Mutations in a minibinder against the RNA-binding protein YhbY

The starting design is a 73-residue minibinder that lays its second helix against a mostly helical patch of its target, the ribosome assembly RNA-binding protein YhbY from Myxococcota. All structures and binding effects here were evaluated by computer, and none was measured.

Starting design: SPEEFFAKLARGELPLSLAHLEIALYLLRRAVAQGDERTIRAARRFAERFRDEALKNPRLRPVFEKILAVLNQ

Target: MKAELTGKDRRHLRALGHDLDPVVQLGKQGLTDGVAAATDVALGTHELIKIKLGTECPDPADEVGEALASSLGAHLVQVLGKTILLFRPNPQKRKVFLPGEPVPKPANKAKSKPRRQRKPQKTDEERPRRPAARS

Computed backbone of the complex, before any changes:
Amino acid sequence: MKAELTGKDRRHLRALGHDLDPVVQLGKQGLTDGVAAATDVALGTHELIKIKLGTECPDPADEVGEALASSLGAHLVQVLGKTILLFRPNPQKRKVFLPGEPVPKPANKAKSKPRRQRKPQKTDEERPRRPAARS
Amino acid sequence: SPEEFFAKLARGELPLSLAHLEIALYLLRRAVAQGDERTIRAARRFAERFRDEALKNPRLRPVFEKILAVLNQ
Repeated sequence: MKAELTGKDRRHLRALGHDLDPVVQLGKQGLTDGVAAATDVALGTHELIKIKLGTECPDPADEVGEALASSLGAHLVQVLGKTILLFRPNPQKRKVFLPGEPVPKPANKAKSKPRRQRKPQKTDEERPRRPAARS
Repeated sequence: SPEEFFAKLARGELPLSLAHLEIALYLLRRAVAQGDERTIRAARRFAERFRDEALKNPRLRPVFEKILAVLNQ
């Protein structure tokens, strides 16, 4: 994982994150071990996630963001009001790429069979009559 | 890494806050499930160092008692 995000990286991730729905929410119990577990799973699944702290959350957003980032090995991209944006690349299932990062090329092998809409129906079709075995 | 997280807590480089203790509880439970003995030992050193401070604080005591319970399994 990249040790530190550049300003360009952060701007890119903030742009991608702007319209994300939160996938983790903190309520009146604040940051719990269950929230940490949910965050860990969400980072593995989505790489870039938004966390929302409800108005009743007793924990400060900057403290929550720093604690989750450092403990789960994620980058703290943004703390904005009651929202937190975290990024952790998953090397096994990369989905979100940084500027200048090599992106896997789409398969461009022309040998991929072009889909032909012709149905290669057999000219000799058998029509076996199935017995009507109804229960 | 979770071992380094606990080491930072033990060294006072991270705050002793409810948020950090809740994360500590999650990481400790995960370490036990995985048999990660290095992380468990780091968690034990942290707990020994902050036992009195955490148990005297009524906001921290309930979660710290859960941490101690996991360590005593």

Along that helix, the binder's A19, H20, I23 and L27 cover the target's L31, A67, L68 and S71, joined at S71 by F5 from the binder's first helix. The binder's E22, L25, Y26, R29 and R30 face the target's stretch from L31 to D40, which includes the acidic D33. Every mutation is in the binder, and each mutant is compared with the parent, meaning the best design so far.

1. E22 rests against the target's L31 and T32 and hydrogen-bonds to the backbone of D33, close to that residue's negative charge. How would you characterise the effect of E22N on binding? The predicted effect is about neutral, and the parent stays. Asparagine keeps the packing and bonds to the target's L31 backbone instead. Relief from charge repulsion may be offset by giving up the original hydrogen bond.

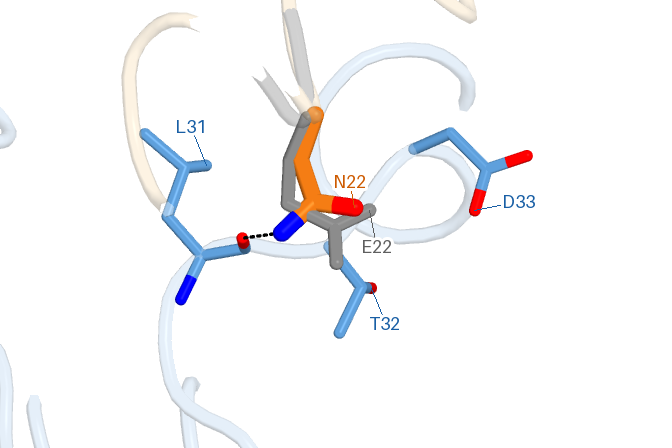
E22N beside the target's L31, T32 and D33, with the old side chain in gray, the new one in orange and target residues in blue. Throughout, dashed lines are the polar contacts of just the one model drawn; only those that persist from model to model count as bonds in the text.

2. R29 forms a salt bridge with the target's D33. In which direction, if any, does R29N move binding? Sharply downward: predicted binding deteriorates, and the mutant is dropped. It cannot be placed reliably on the target, so its contacts are unknown. A short, neutral amide probably cannot stand in for a positive charge reaching toward the aspartate.

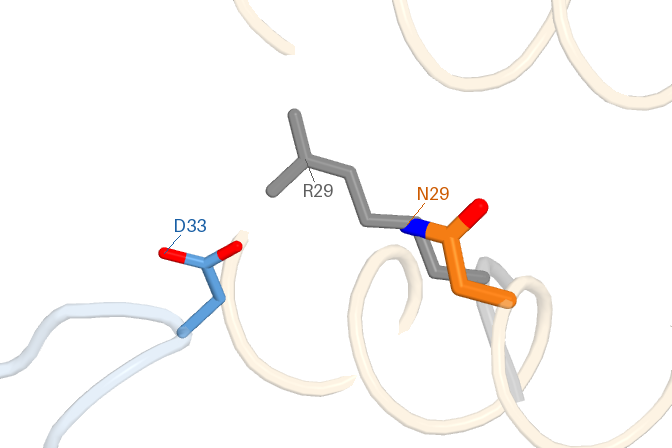
R29N beside the target's D33.

3. H20 lies against the target's A67. At your best estimate, does H20I strengthen, weaken or preserve binding? It weakens binding, by the computed estimate, and is not kept. No dependable bound arrangement emerges to show why. Isoleucine branches close to the backbone and may fit this spot less well than a flat ring.

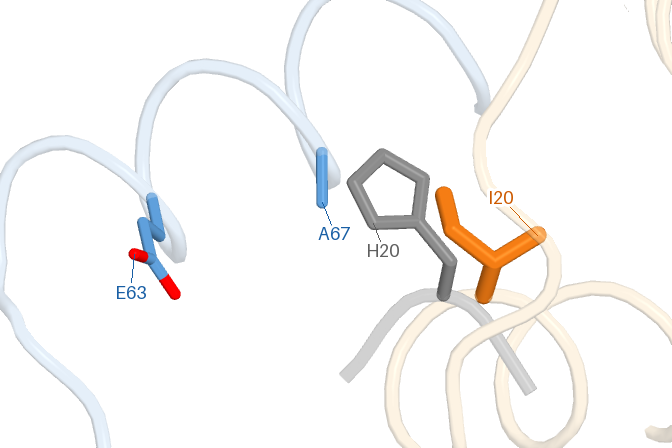
H20I with the target's E63 and A67.

4. I23 nestles among the target's L31, A67, L68 and S71. With I23F, does the binder become less sticky toward the target? Yes, it is predicted to be far less sticky, so the parent stands. The modelling settles on no trustworthy complex. Both side chains are hydrophobic, which suggests that the phenyl ring is simply too bulky for the space.

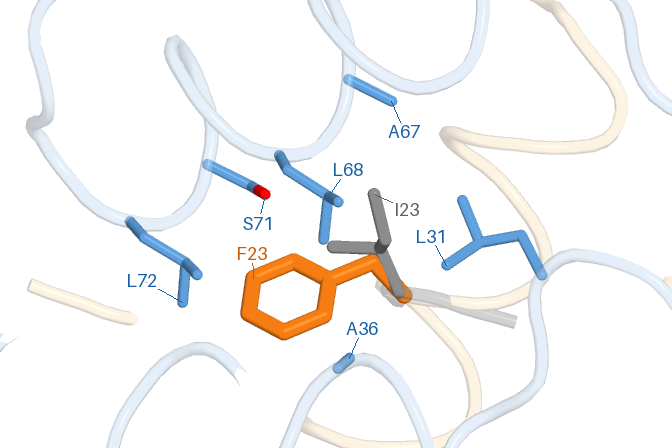
I23F among the target's L31, A36, A67, L68, S71 and L72.

5. L27 leans on the target's S71. Is binding impaired by L27V? Yes, predicted binding is impaired, and leucine is retained. How this mutant sits on the target is uncertain. Valine is shorter than leucine and less at home in a helix, and either property could contribute.

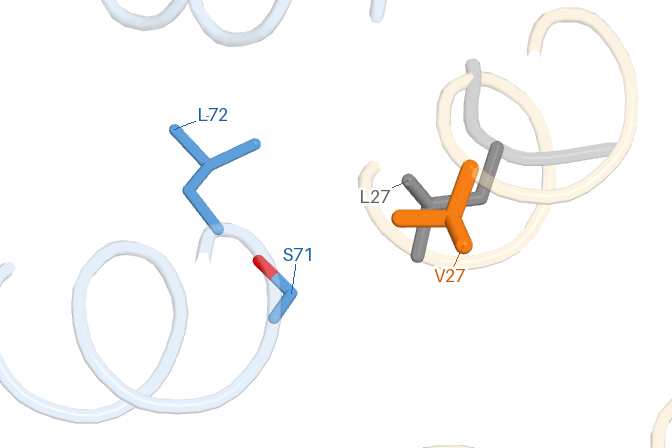
L27V near the target's S71 and L72.

6. R29 still pairs with the target's D33 in the parent. What would you expect R29K to do to the strength of binding, if anything? It is predicted to strengthen binding greatly, and this mutant becomes the parent. Lysine makes a salt bridge to the same aspartate, so the contacts do not explain the gain. Its compact charged tip may suit the local geometry better than arginine's broad one.

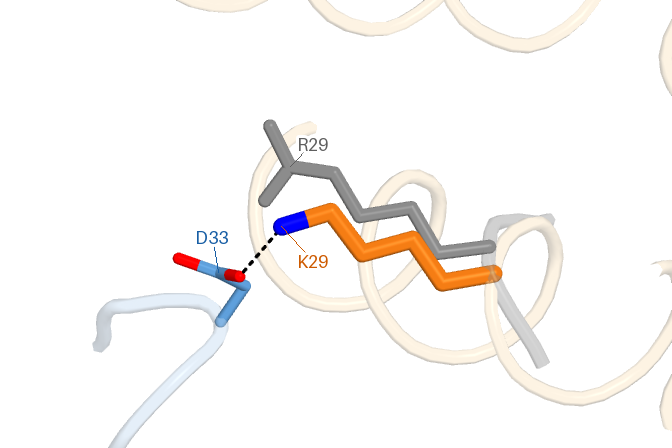
R29K beside the target's D33.

7. L18, on the second helix, has no consistent contact with the target. What is the effect of L18R on binding? It is favourable: predicted binding improves, and L18R joins R29K in the parent. Arginine hydrogen-bonds to the backbone of the target's L31 and forms a salt bridge with its D59. A long, positive hydrogen-bond donor apparently puts an idle position to work.

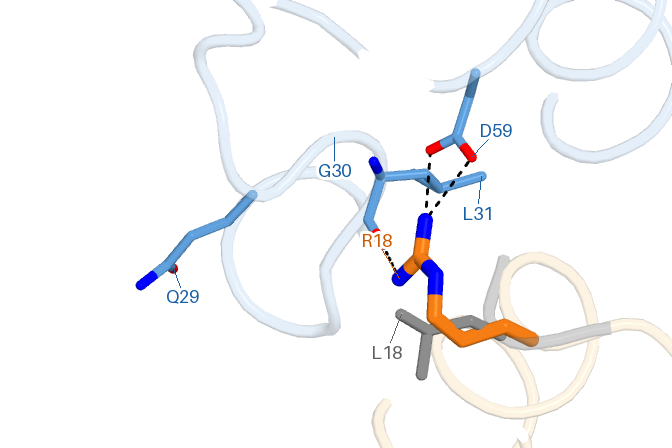
L18R with the target's Q29, G30, L31 and D59.

8. Y26 spreads across the target's D33, A36, A37, D40 and L72 and hydrogen-bonds to D40. Which way, if at all, does binding shift with Y26M? Predicted binding falls steeply, and the parent is unchanged. Methionine reaches only the target's D33, A36 and A37. Elsewhere the binder's R59 gains a salt bridge to the target's D59, while the binder's S17 loses a hydrogen bond to target E63 and its A19 leaves target L31. The likeliest cost is the loss of the broad ring and its hydroxyl.

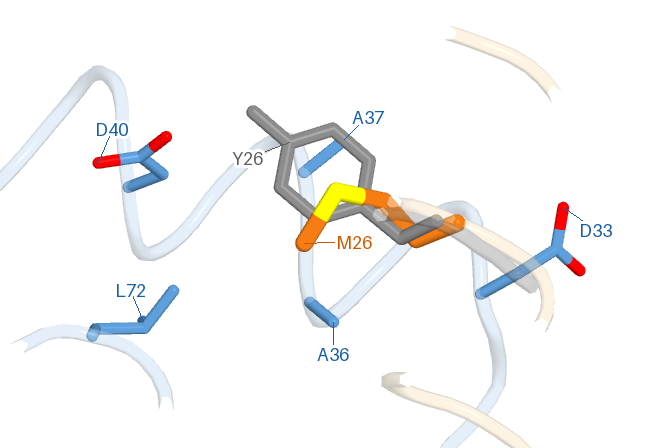
Y26M against the target's D33, A36, A37, D40 and L72.

9. Y26V replaces the same tyrosine, with its wide footprint and its bond to the target's D40. Would you estimate that it strengthens, weakens or preserves binding? It weakens binding greatly, by this prediction, and tyrosine stays. Valine touches only the target's D33. The binder's F5 picks up target S70 and its R18 bonds to the target's Q29 backbone, but its S17 loses the bond to target E63. The binder's E22 loses both its backbone bond and its charge repulsion with target D33. As with methionine, a hydrophobic side chain alone seems unable to do tyrosine's job.

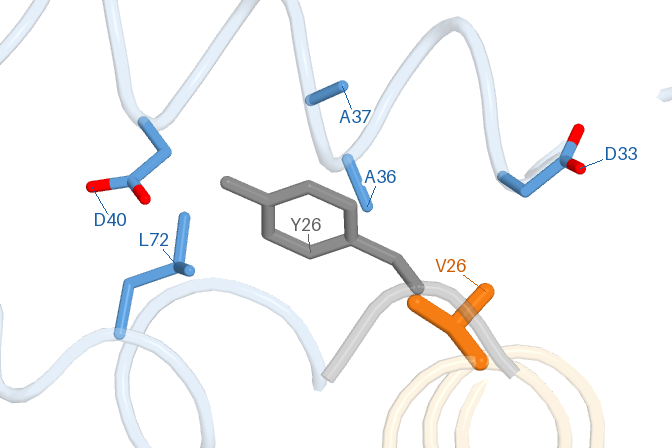
Y26V against the target's D33, A36, A37, D40 and L72.

10. L25 sits against the target's D33. Does L25K make the binder less sticky? Yes, much less sticky in the prediction, and the mutant is set aside. Lysine does form a salt bridge with that aspartate, while the binder's F5 and L14 meet target S70 and its R18 bonds to the target's Q29 backbone. However, the binder's E22 loses its hold on target T32 and the D33 backbone, and its S17 no longer bonds to target E63. A second lysine may crowd an aspartate already paired with the binder's K29 and unsettle the neighbouring contacts.

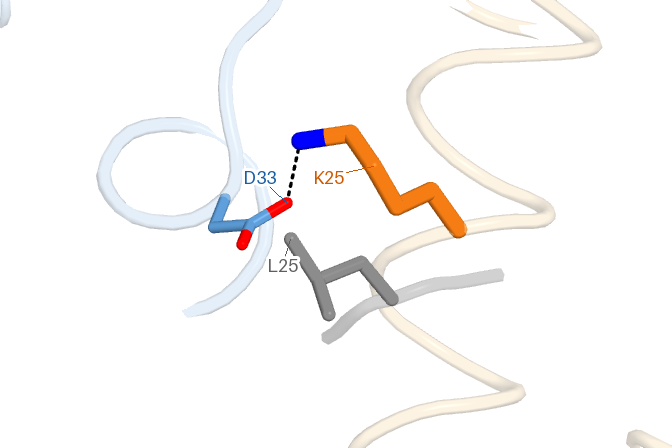
L25K beside the target's D33.

11. In the present parent, L27 only grazes the target's S71 and L72. Does L27N impair binding? Yes, predicted binding is severely impaired, and the mutation is not carried forward. Asparagine gains a hydrogen bond to the target's S71, while the binder's S17 loses its bond to target E63. The new bond may not repay the cost of taking a polar amide out of water, and leucine may also support the binder's own helix.

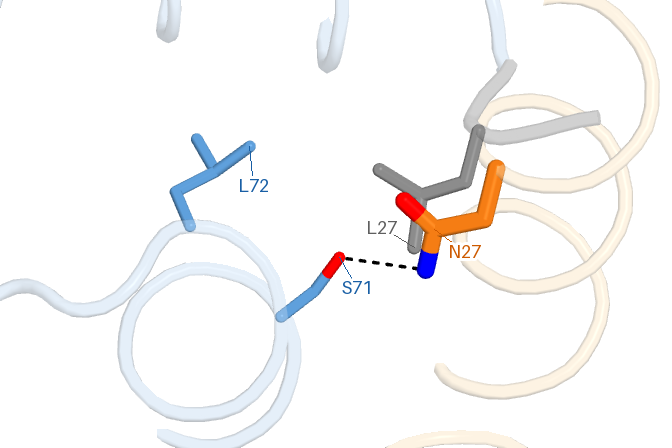
L27N near the target's S71 and L72.

12. I23 now contacts the target's L31, A67 and L68. What, if anything, should I23P do to binding strength? It is expected to strengthen binding, and this mutant becomes the parent. Proline fits against the target's L31, A36 and S71. The binder's F5 and L27 settle onto target S70 and S71 respectively, its A19 shifts from target L31 to E63, and its S17 loses the bond to that glutamate. Proline usually disturbs a helix, but here its compactness may let the surfaces seat better.

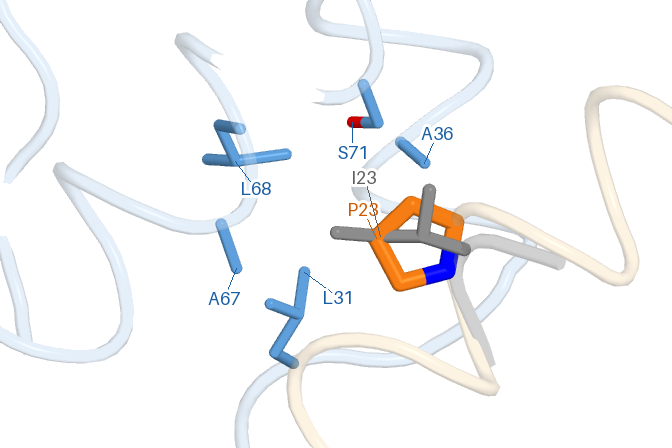
I23P among the target's L31, A36, A67, L68 and S71.

13. H20 in this parent hydrogen-bonds to the target's E66 and rests on its A67. How would you describe the effect of H20Y? It is neutral, with predicted binding essentially unaltered, so histidine stays. Tyrosine keeps the contact with target A67 but not the bond to E66, and the binder's S17 regains its bond to target E63. A flat ring over the alanine may matter more than either hydrogen bond.

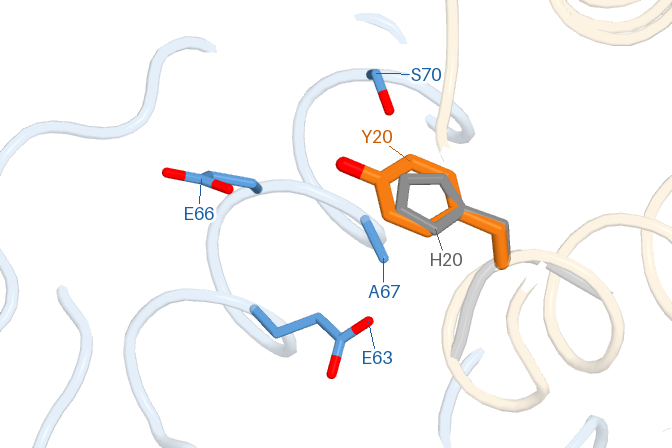
H20Y with the target's E63, E66, A67 and S70.

14. P23 is tucked against the target's L31, A36 and S71. Does binding move up, down or neither way with P23A? The prediction shows no clear change, and the parent keeps proline. Alanine just brushes the target's A36, A67 and S71, while the binder's R18 adds a bond to the target's Q29 backbone and its A19 returns to target L31. This suggests that small size, more than anything peculiar to proline, suits the position.

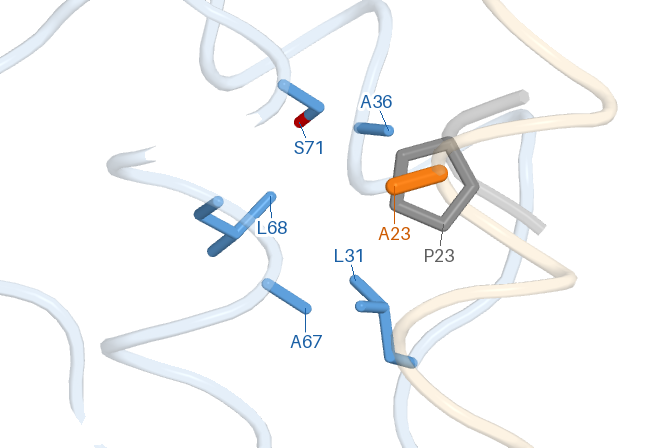
P23A among the target's L31, A36, A67, L68 and S71.

15. A19 touches the target's E63. Is your estimate that A19M strengthens, weakens or preserves binding? It roughly preserves binding, by the computed estimate, and is not adopted. Methionine stretches over the target's L31, D59, E63 and V64. The wider contact brings no evident benefit, perhaps because it means pinning down a flexible side chain over partly charged surface.

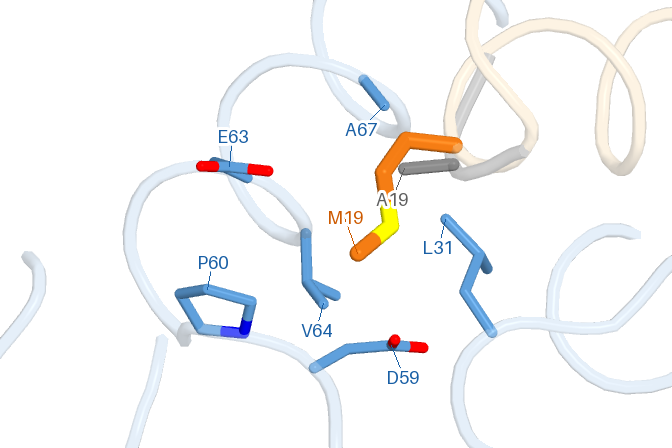
A19M with the target's L31, D59, P60, E63, V64 and A67.

16. S17, in a binder loop, makes only glancing contact with the target's E63 in this parent. With S17K, does the binder lose stickiness? No, it is predicted to be about equally sticky, and serine remains. Lysine forms a salt bridge with that glutamate. A charge pair made from a loop may be too mobile, or too well screened by water, to add much.

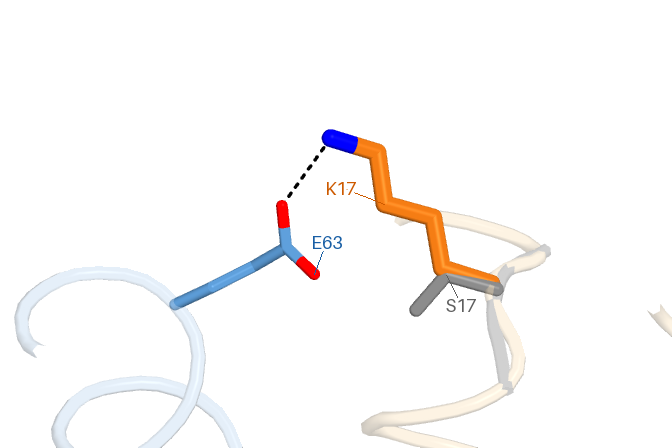
S17K beside the target's E63.

17. R18 bonds to the backbone of the target's L31 and pairs with its D59. Is binding impaired by R18K? No, predicted binding is about the same, and the parent keeps arginine. Lysine retains the backbone hydrogen bond but not the salt bridge. The gain over leucine therefore probably owes more to that hydrogen bond, or to positive charge in general, than to the specific pairing with target D59.

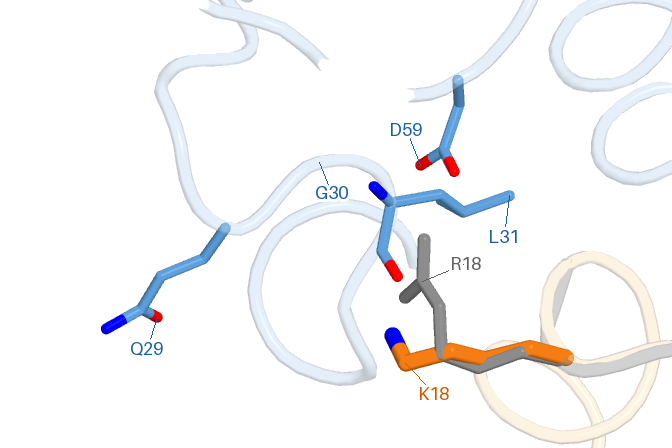
R18K with the target's Q29, G30, L31 and D59.

The best design overall carries L18R, I23P and R29K. It is predicted to bind far better than the starting design, and its interface is modelled with confidence.

Final design: SPEEFFAKLARGELPLSRAHLEPALYLLKRAVAQGDERTIRAARRFAERFRDEALKNPRLRPVFEKILAVLNQ

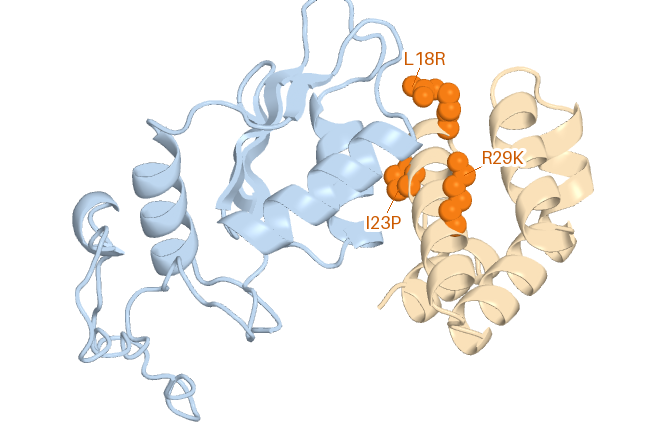
The whole final complex, with the target in pale blue, the binder in pale orange and the side chains changed by L18R, I23P and R29K as orange spheres.

Against this target, the predictions favour a helix anchored around the acidic D33 and D40. On the binder, that means tyrosine at 26, for its broad ring and its hydrogen bond, and a positive charge at 29, with lysine well ahead of arginine. They also favour a long, positive hydrogen-bond donor at 18, a small residue such as proline or alanine at 23, a flat ring at 20, and leucine at 25 and 27. The binder's F5 and R30 contact the target too, but their importance is untested, while positions 17, 19 and 22 each tolerate the one substitution tried.

The changes to avoid, by these predictions, are a bulky ring at 23, methionine or valine at 26, a short neutral residue at 29, isoleucine at 20, valine or asparagine at 27, and lysine at 25. An added salt bridge or hydrogen bond is not enough to improve predicted binding, and it has to be weighed against what the old side chain and its neighbours were already doing.